The target, a thioredoxin from Campylobacterales: MALMALTEENFEKTIADNEIVIIDFWATWCGPCKQYGPIFERIAENVTDITFAKINTDEQQQLAAQFQIRSIPTTVVMKDEIVVFQQEGVLFHEKLLDIAEKAQALDMDMVRETIAKQEAAAQQ

The starting design, a 68-residue minibinder: QDSDDESWAKPSRRMRRIMRLYRLVMEAMREKIREYLRRRGLPDDEDTVAEFMNGFSILDFLEEIEDD

Predicted structure:
Amino acid sequence: MALMALTEENFEKTIADNEIVIIDFWATWCGPCKQYGPIFERIAENVTDITFAKINTDEQQQLAAQFQIRSIPTTVVMKDEIVVFQQEGVLFHEKLLDIAEKAQALDMDMVRETIAKQEAAAQQ
Amino acid sequence: QDSDDESWAKPSRRMRRIMRLYRLVMEAMREKIREYLRRRGLPDDEDTVAEFMNGFSILDFLEEIEDD
């Protein structure tokens, strides 16, 4: 079972211990989140080599602020402790599955090279 | 003076690194979206780029590398 609740207490360990983490930022008052939750949970059951997690934004306001969450639901994908995807709104089954598969295939050496290029440009 | 510390935890060094790297990835994505828009003859103003950012990601960037 790869679905879990993320909090400030377990966030850093979770991303350190798991290559790919996909996060659903949600709240109980959020109507669209009720539609998204079951979709997210279904994909989590079928894609067992990815850690799927939920952040309750009412309970974890600091995490939400750090990720600059402005609307919910929002999906964030992290690989090797790097955020590689963030999208507001409900991700239906085919899209969320596609995102999961692309994250698995993502070449992190290329991502790190891209980051280094951007960092060098900012410093100059 | 009262402390400026909030009741919520301050970002750790690791969290600050994560958010810095995130900003760098997002800027790289903005540049790729601008290139995409220019190739199609579309406006590359900030509002148009922001609209496309919600539909594009570094994941899509790697898919397009093979074609470029």

The site centred on a target strand carrying Val83, Val84 and Phe85, flanked by helices. The binder's second helix stretched from the target's Phe11 and Phe67 to its Ile115 and Glu119, while the fourth lay against the target's Val84, Lys102, Leu106 and Met110. The structures and every effect on binding described here were computed, not measured.

The first variant was Pro11Asn + Met19Leu + Glu27Trp. The loop proline had grazed target Gln66, while on the second helix the methionine met target Gln66 and Phe67 and the glutamate met target Gln118. The predicted effect was neutral, so the starting design remained the running best. Leucine kept methionine's partners, suggesting that either hydrophobic side chain fits. Tryptophan moved to target Ala122, and asparagine found no steady partner.

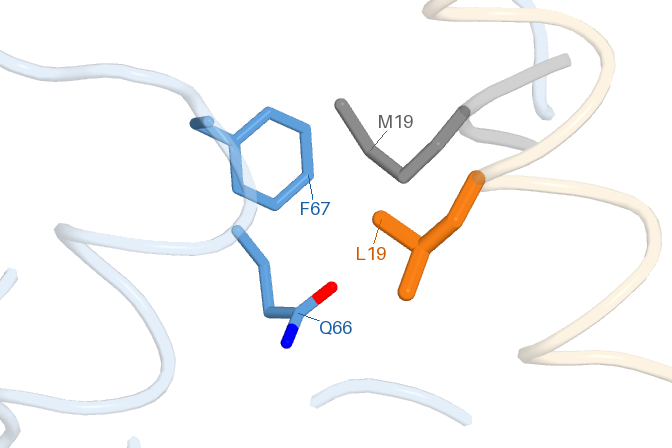
Met19Leu beside target Gln66 and Phe67, with the old side chain gray, the new one orange and target residues blue. The close-ups each come from a single predicted structure, whose polar contacts are dashed; the text goes by what most predictions agree on, which may be fewer bonds.

Pro11Ala + Glu27Gln + Glu66Gln revisited the residues near target Gln66 and Gln118, and changed a fourth-helix glutamate with no steady target contact. This variant was expected to be a stronger binder and became the running best. Binder Ala11 settled against target Gln66, and binder Gln27 stayed on target Gln118. The binder's new Gln66 touched target Met110 and hydrogen-bonded to the backbone of target Asp107. An amide can donate a hydrogen bond where a carboxylate cannot, a plausible benefit, although no swap was tested alone.

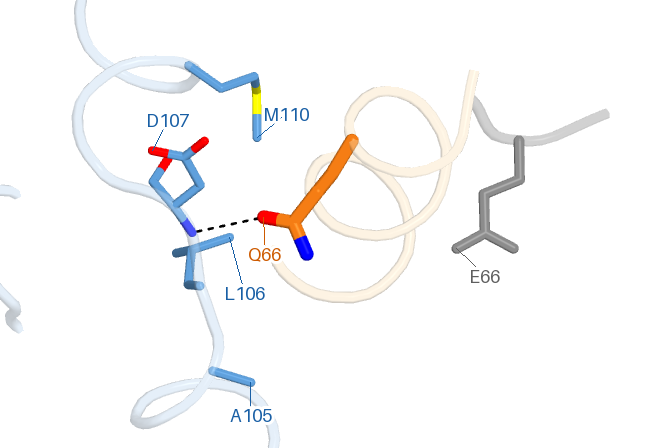
Glu66Gln near target Leu106, Asp107 and Met110, with the old binder overlaid on the new pose.

In Ser7Val + Arg13Pro + Leu24Thr, the serine had brushed target Gln62, the arginine had no lasting partner, and the leucine lay against target Ile115, Gln118 and Glu119. The swaps were predicted to be harmless but were not kept. Threonine retained leucine's partners, while valine, in the first helix, gained a backbone hydrogen bond to target Gln62 and reached target Ala65 and Gln66, to no net benefit.

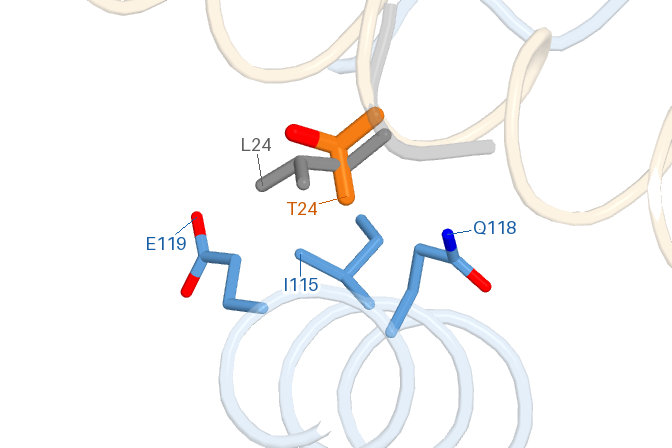
Leu24Thr with target Ile115, Gln118 and Glu119.

Arg20Asn replaced a second-helix arginine that formed a salt bridge with target Glu119. The predicted effect was negative, and the binder could no longer be placed reliably. Asparagine is shorter and uncharged, so loss of that bridge is the likely cause.

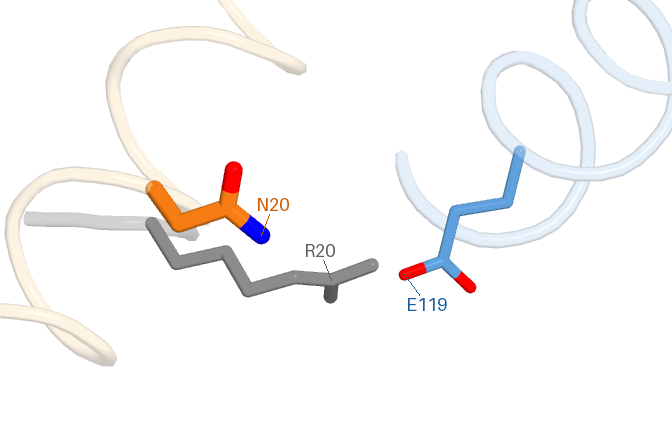
Arg20Asn with target Glu119.

Ser57Thr changed a loop residue resting on target Phe85. By the model, binding was about as likely as before, and serine stayed. Threonine met the same ring, its extra methyl group apparently adding little.

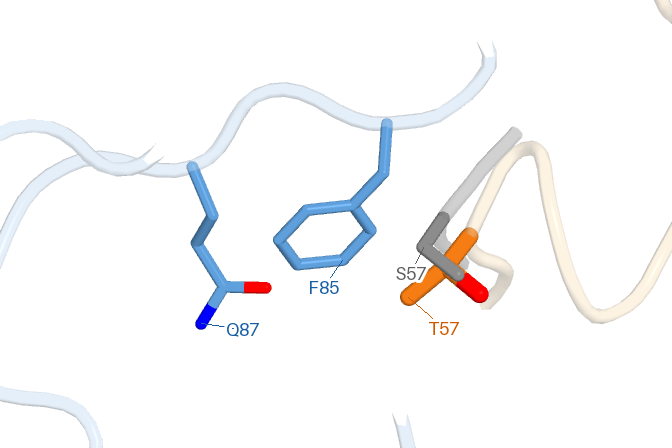
Ser57Thr beside target Phe85 and Gln87.

Next came Lys10Tyr + Arg14His + Ile18Val. The lysine had skimmed target Gln62 and Gln66, the arginine formed a salt bridge with target Glu81, and the isoleucine sat against target Phe11 and Met78. The result was expected to be a weaker binder, with no dependable bound structure. Histidine is mostly uncharged and valine is smaller than isoleucine, so lost charge pairing or looser packing could be responsible.

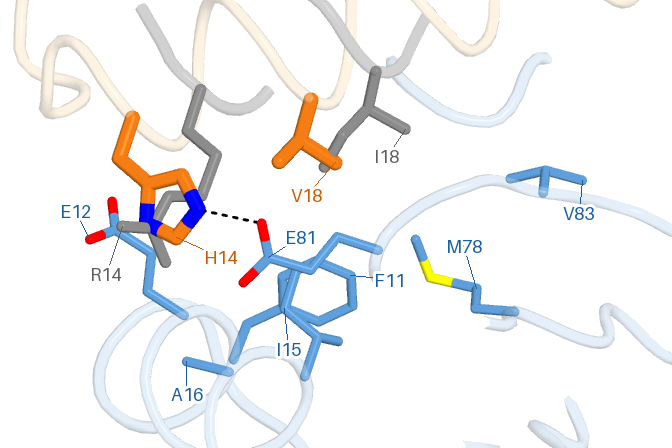
Arg14His and Ile18Val among target Phe11, Glu12, Met78 and Glu81.

Val25Leu lengthened a second-helix side chain that touched target Ile115. It was predicted to be helpful and joined the running best. Leucine reached target Val111 and Thr114 as well, probably filling hydrophobic space that valine had left open. It also generally suits a helix better.

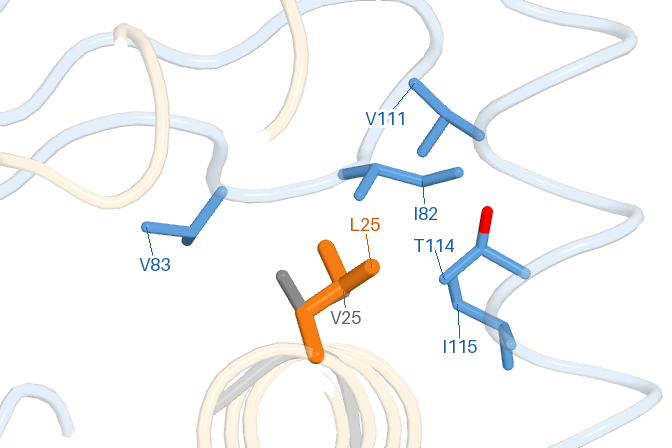
Val25Leu facing target Val111, Thr114 and Ile115.

Lys10Gly removed a first-helix side chain that now leaned on target Gln62. The prediction hardly moved, and lysine was retained. Glycine made a backbone hydrogen bond to target Gln66, and the lysine side chain seemed dispensable.

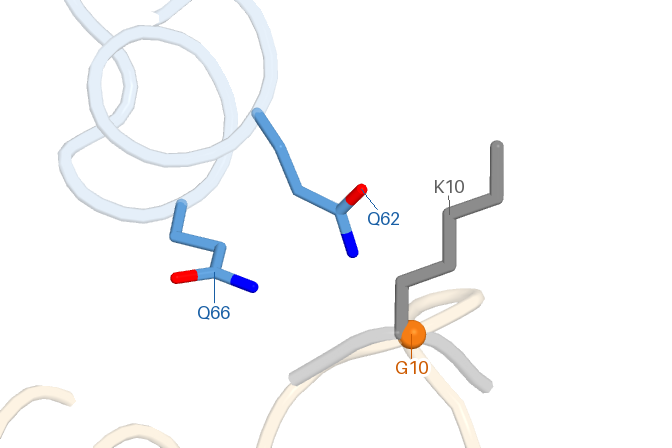
Lys10Gly near target Gln62 and Gln66.

Leu25Val + Leu59Phe shortened the residue on target Val111, Thr114 and Ile115, and enlarged a fourth-helix leucine nestled among target Phe85, Ile99, Lys102 and Leu106. The predicted effect was strongly negative, and no convincing complex emerged. Undoing the earlier gain probably contributed, and the rigid phenyl ring may have crowded its pocket.

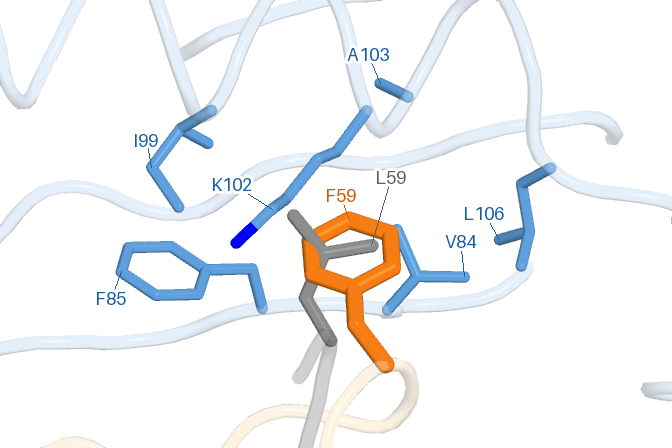
Leu59Phe amid target Phe85, Ile99, Lys102 and Leu106.

Ser12Asn + Ser57Phe altered loop serines, the former hydrogen-bonded to target Glu12 and the latter touching target Phe85. By the model, this variant was less likely to bind. Asparagine bonded to target Gln66 instead, and phenylalanine only grazed target Lys95 and Asp98. Both left their original partners, and either departure might explain the setback.

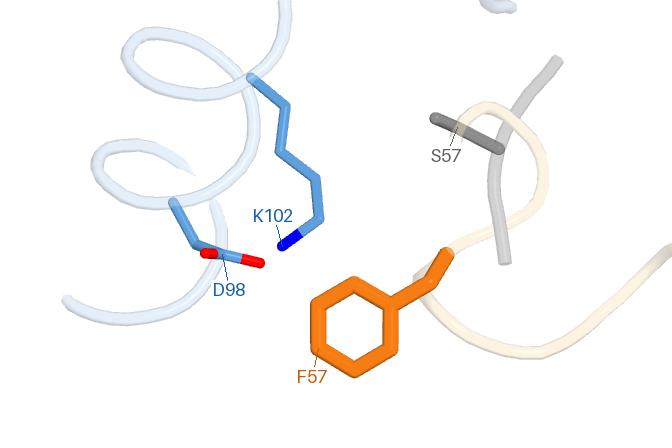
Ser57Phe near target Asp98 and Lys102, with the old binder overlaid on the new pose.

Leu21Ala + Leu24Ala + Leu62Ile changed second-helix leucines on target Ile115 and a fourth-helix leucine against target Val84, Leu106, Met110 and Val111. The combination was predicted to be harmful. Both alanines still touched target Ile115, but binder Ala24 fell short of target Glu119, and isoleucine lost target Val84 and Met110. Thinner packing is a reasonable explanation, though it cannot be pinned on one swap.

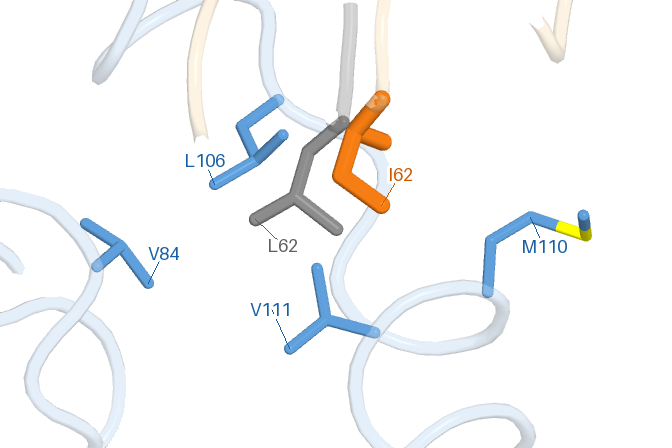
Leu62Ile with target Val84, Leu106, Met110 and Val111.

In Lys10Glu + Ile18Thr + Asp60Asn, the lysine had touched target Gln62, the isoleucine covered target Phe11 and Met78, and the aspartate formed a salt bridge with target Lys102. This was expected to be a much weaker binder. Glutamate had no steady partner, threonine shifted to target Ile82 and Val83, and asparagine touched target Lys102 without the bridge. Putting a hydroxyl in a greasy patch and removing a charge pair may both have been costly.

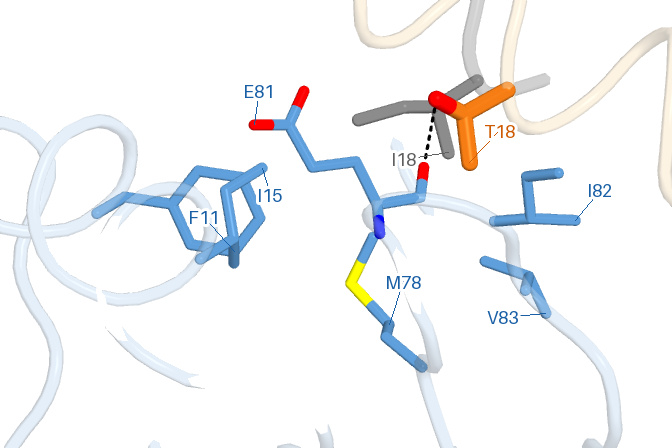
Ile18Thr among target Phe11, Met78, Ile82 and Val83.

Ile18Thr + Leu59Val again changed the residue on target Phe11 and Met78, this time with the leucine in the target's Phe85 and Ile99 pocket. The model found the variant far less likely to bind and gave it no trustworthy placement. The smaller side chains may have underfilled both hydrophobic patches.

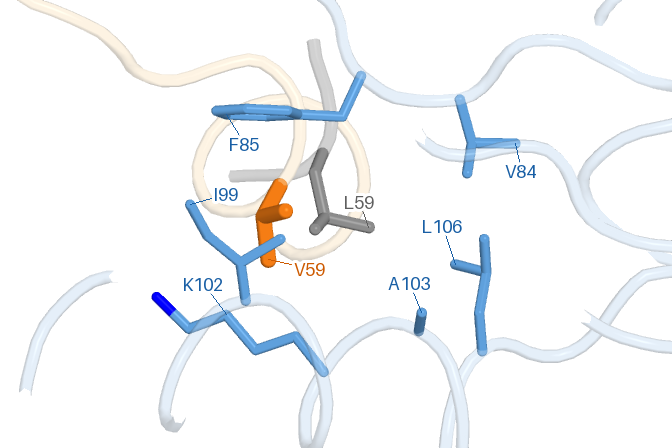
Leu59Val amid target Phe85, Ile99, Lys102 and Leu106, with the variant overlaid on the earlier pose.

Ile58Leu reshaped a fourth-helix residue lying on target Val84. The predicted effect was positive, and the swap was carried forward. Leucine had the same partner, so the contacts do not explain the gain, though its different branching may sit more comfortably in the helix.

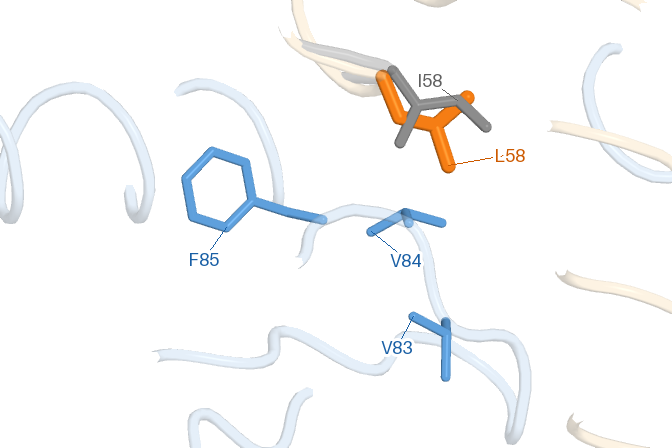
Ile58Leu beside target Val83, Val84 and Phe85.

Asp2Met + Thr48Ala changed residues in the binder's opening loop and third helix, neither in steady contact with the target. The pair was predicted to be helpful and entered the running best. Neither new residue engaged the target. A hydrogen bond appeared between binder Glu31 and target Gln118, but any link to the swaps would be indirect.

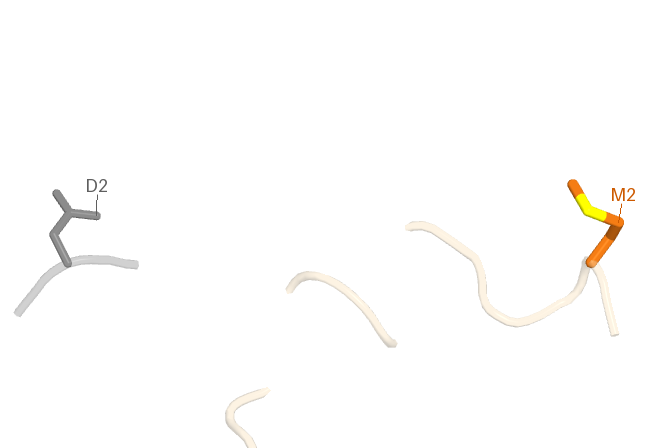
Asp2Met, with the old binder overlaid on the new pose and no target residue close enough to draw.

Ser12Val + Leu21Trp + Gln66Met followed. The serine had hydrogen-bonded to target Glu12, the leucine touched target Ile115, and the glutamine bonded to the backbone of target Ala105 and Asp107. The predicted effect was negative. Tryptophan added target Ile82, but valine merely brushed target Gln66, and methionine kept glutamine's packing without its hydrogen bonds. The lost polar interactions plausibly outweighed the added bulk.

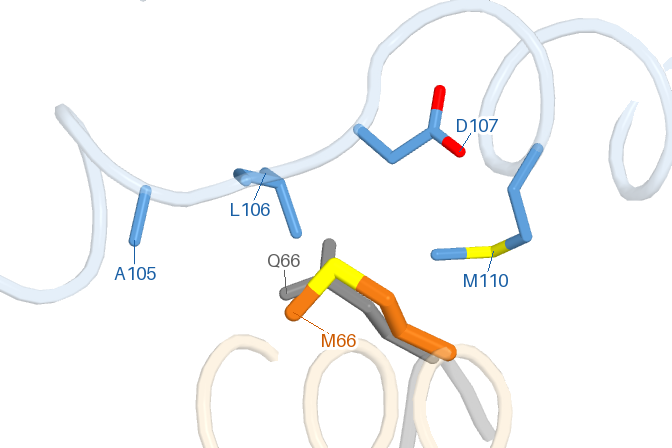
Gln66Met beside target Ala105, Leu106, Asp107 and Met110.

Lys10Val replaced a lysine that by now made a backbone hydrogen bond to target Gln62. It was predicted to be harmless and was not adopted. Valine held no lasting contact, again suggesting that this position contributed little.

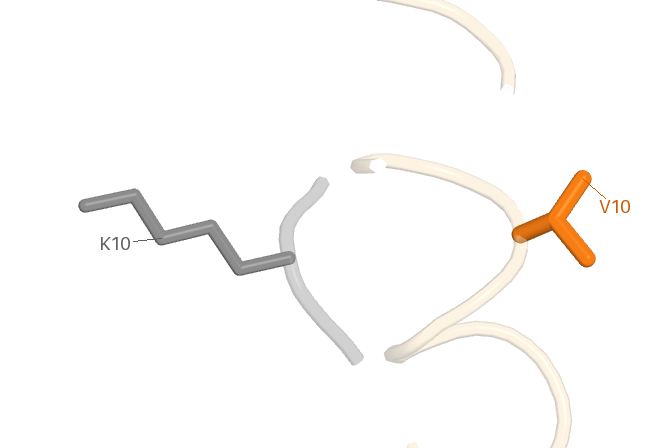
Lys10Val, with the old binder overlaid on the new pose and no target residue within drawing range.

Leu25Val + Ser57His changed the leucine spanning target Val111, Thr114 and Ile115 and the serine on target Phe85. The variant was expected to be a far weaker binder. Histidine kept target Phe85 and hydrogen-bonded to target Gln87, but valine reached only target Ile115, and a backbone hydrogen bond between binder Leu59 and target Val84 disappeared. The shorter valine probably hurt, while histidine's share is uncertain.

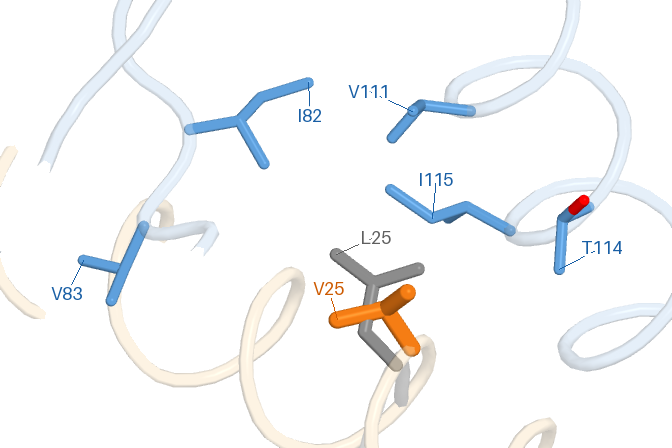
Leu25Val facing target Val111, Thr114 and Ile115.

The overall best carried Asp2Met + Pro11Ala + Val25Leu + Glu27Gln + Thr48Ala + Ile58Leu + Glu66Gln. Its interface was modelled confidently, and it was predicted to be far more likely to bind than the start.

Its sequence: QMSDDESWAKASRRMRRIMRLYRLLMQAMREKIREYLRRRGLPDDEDAVAEFMNGFSLLDFLEEIQDD

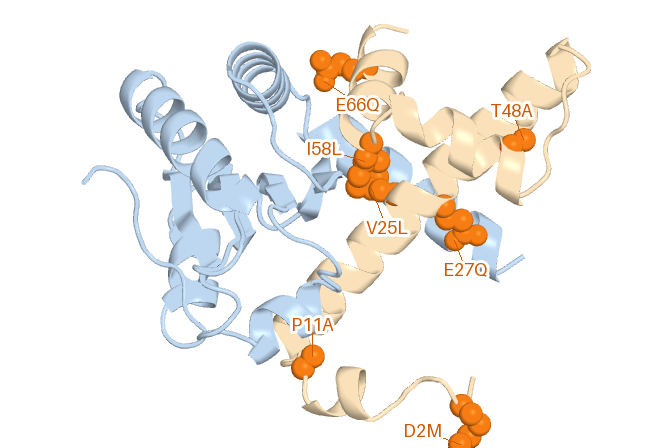
The final complex, with the target pale blue, the binder pale orange and side chains that differ from the start as orange spheres.

Against this target, the predictions favor well-fitted aliphatic side chains. The clearest cases, each tested alone, are leucine at binder position 25, reaching target Val111, Thr114 and Ile115, and leucine at 58, on target Val84. Combined swaps also suggest keeping binder Ile18 on target Phe11 and Met78, binder Leu59 by target Phe85 and Ile99, and binder Leu62 on target Val84 and Leu106.

Around that core, they favor binder Arg20 opposite target Glu119. With less certainty, they also support the salt bridges of binder Arg14 and Asp60, the hydrogen bonds of binder Ser12 and Gln66, and a small serine or threonine at binder position 57, while position 10 appears forgiving. The changes they argue against are shrinking the core side chains or making them polar, placing rings at binder positions 57 and 59, and stripping the rim of its charge pairs and hydrogen bonds.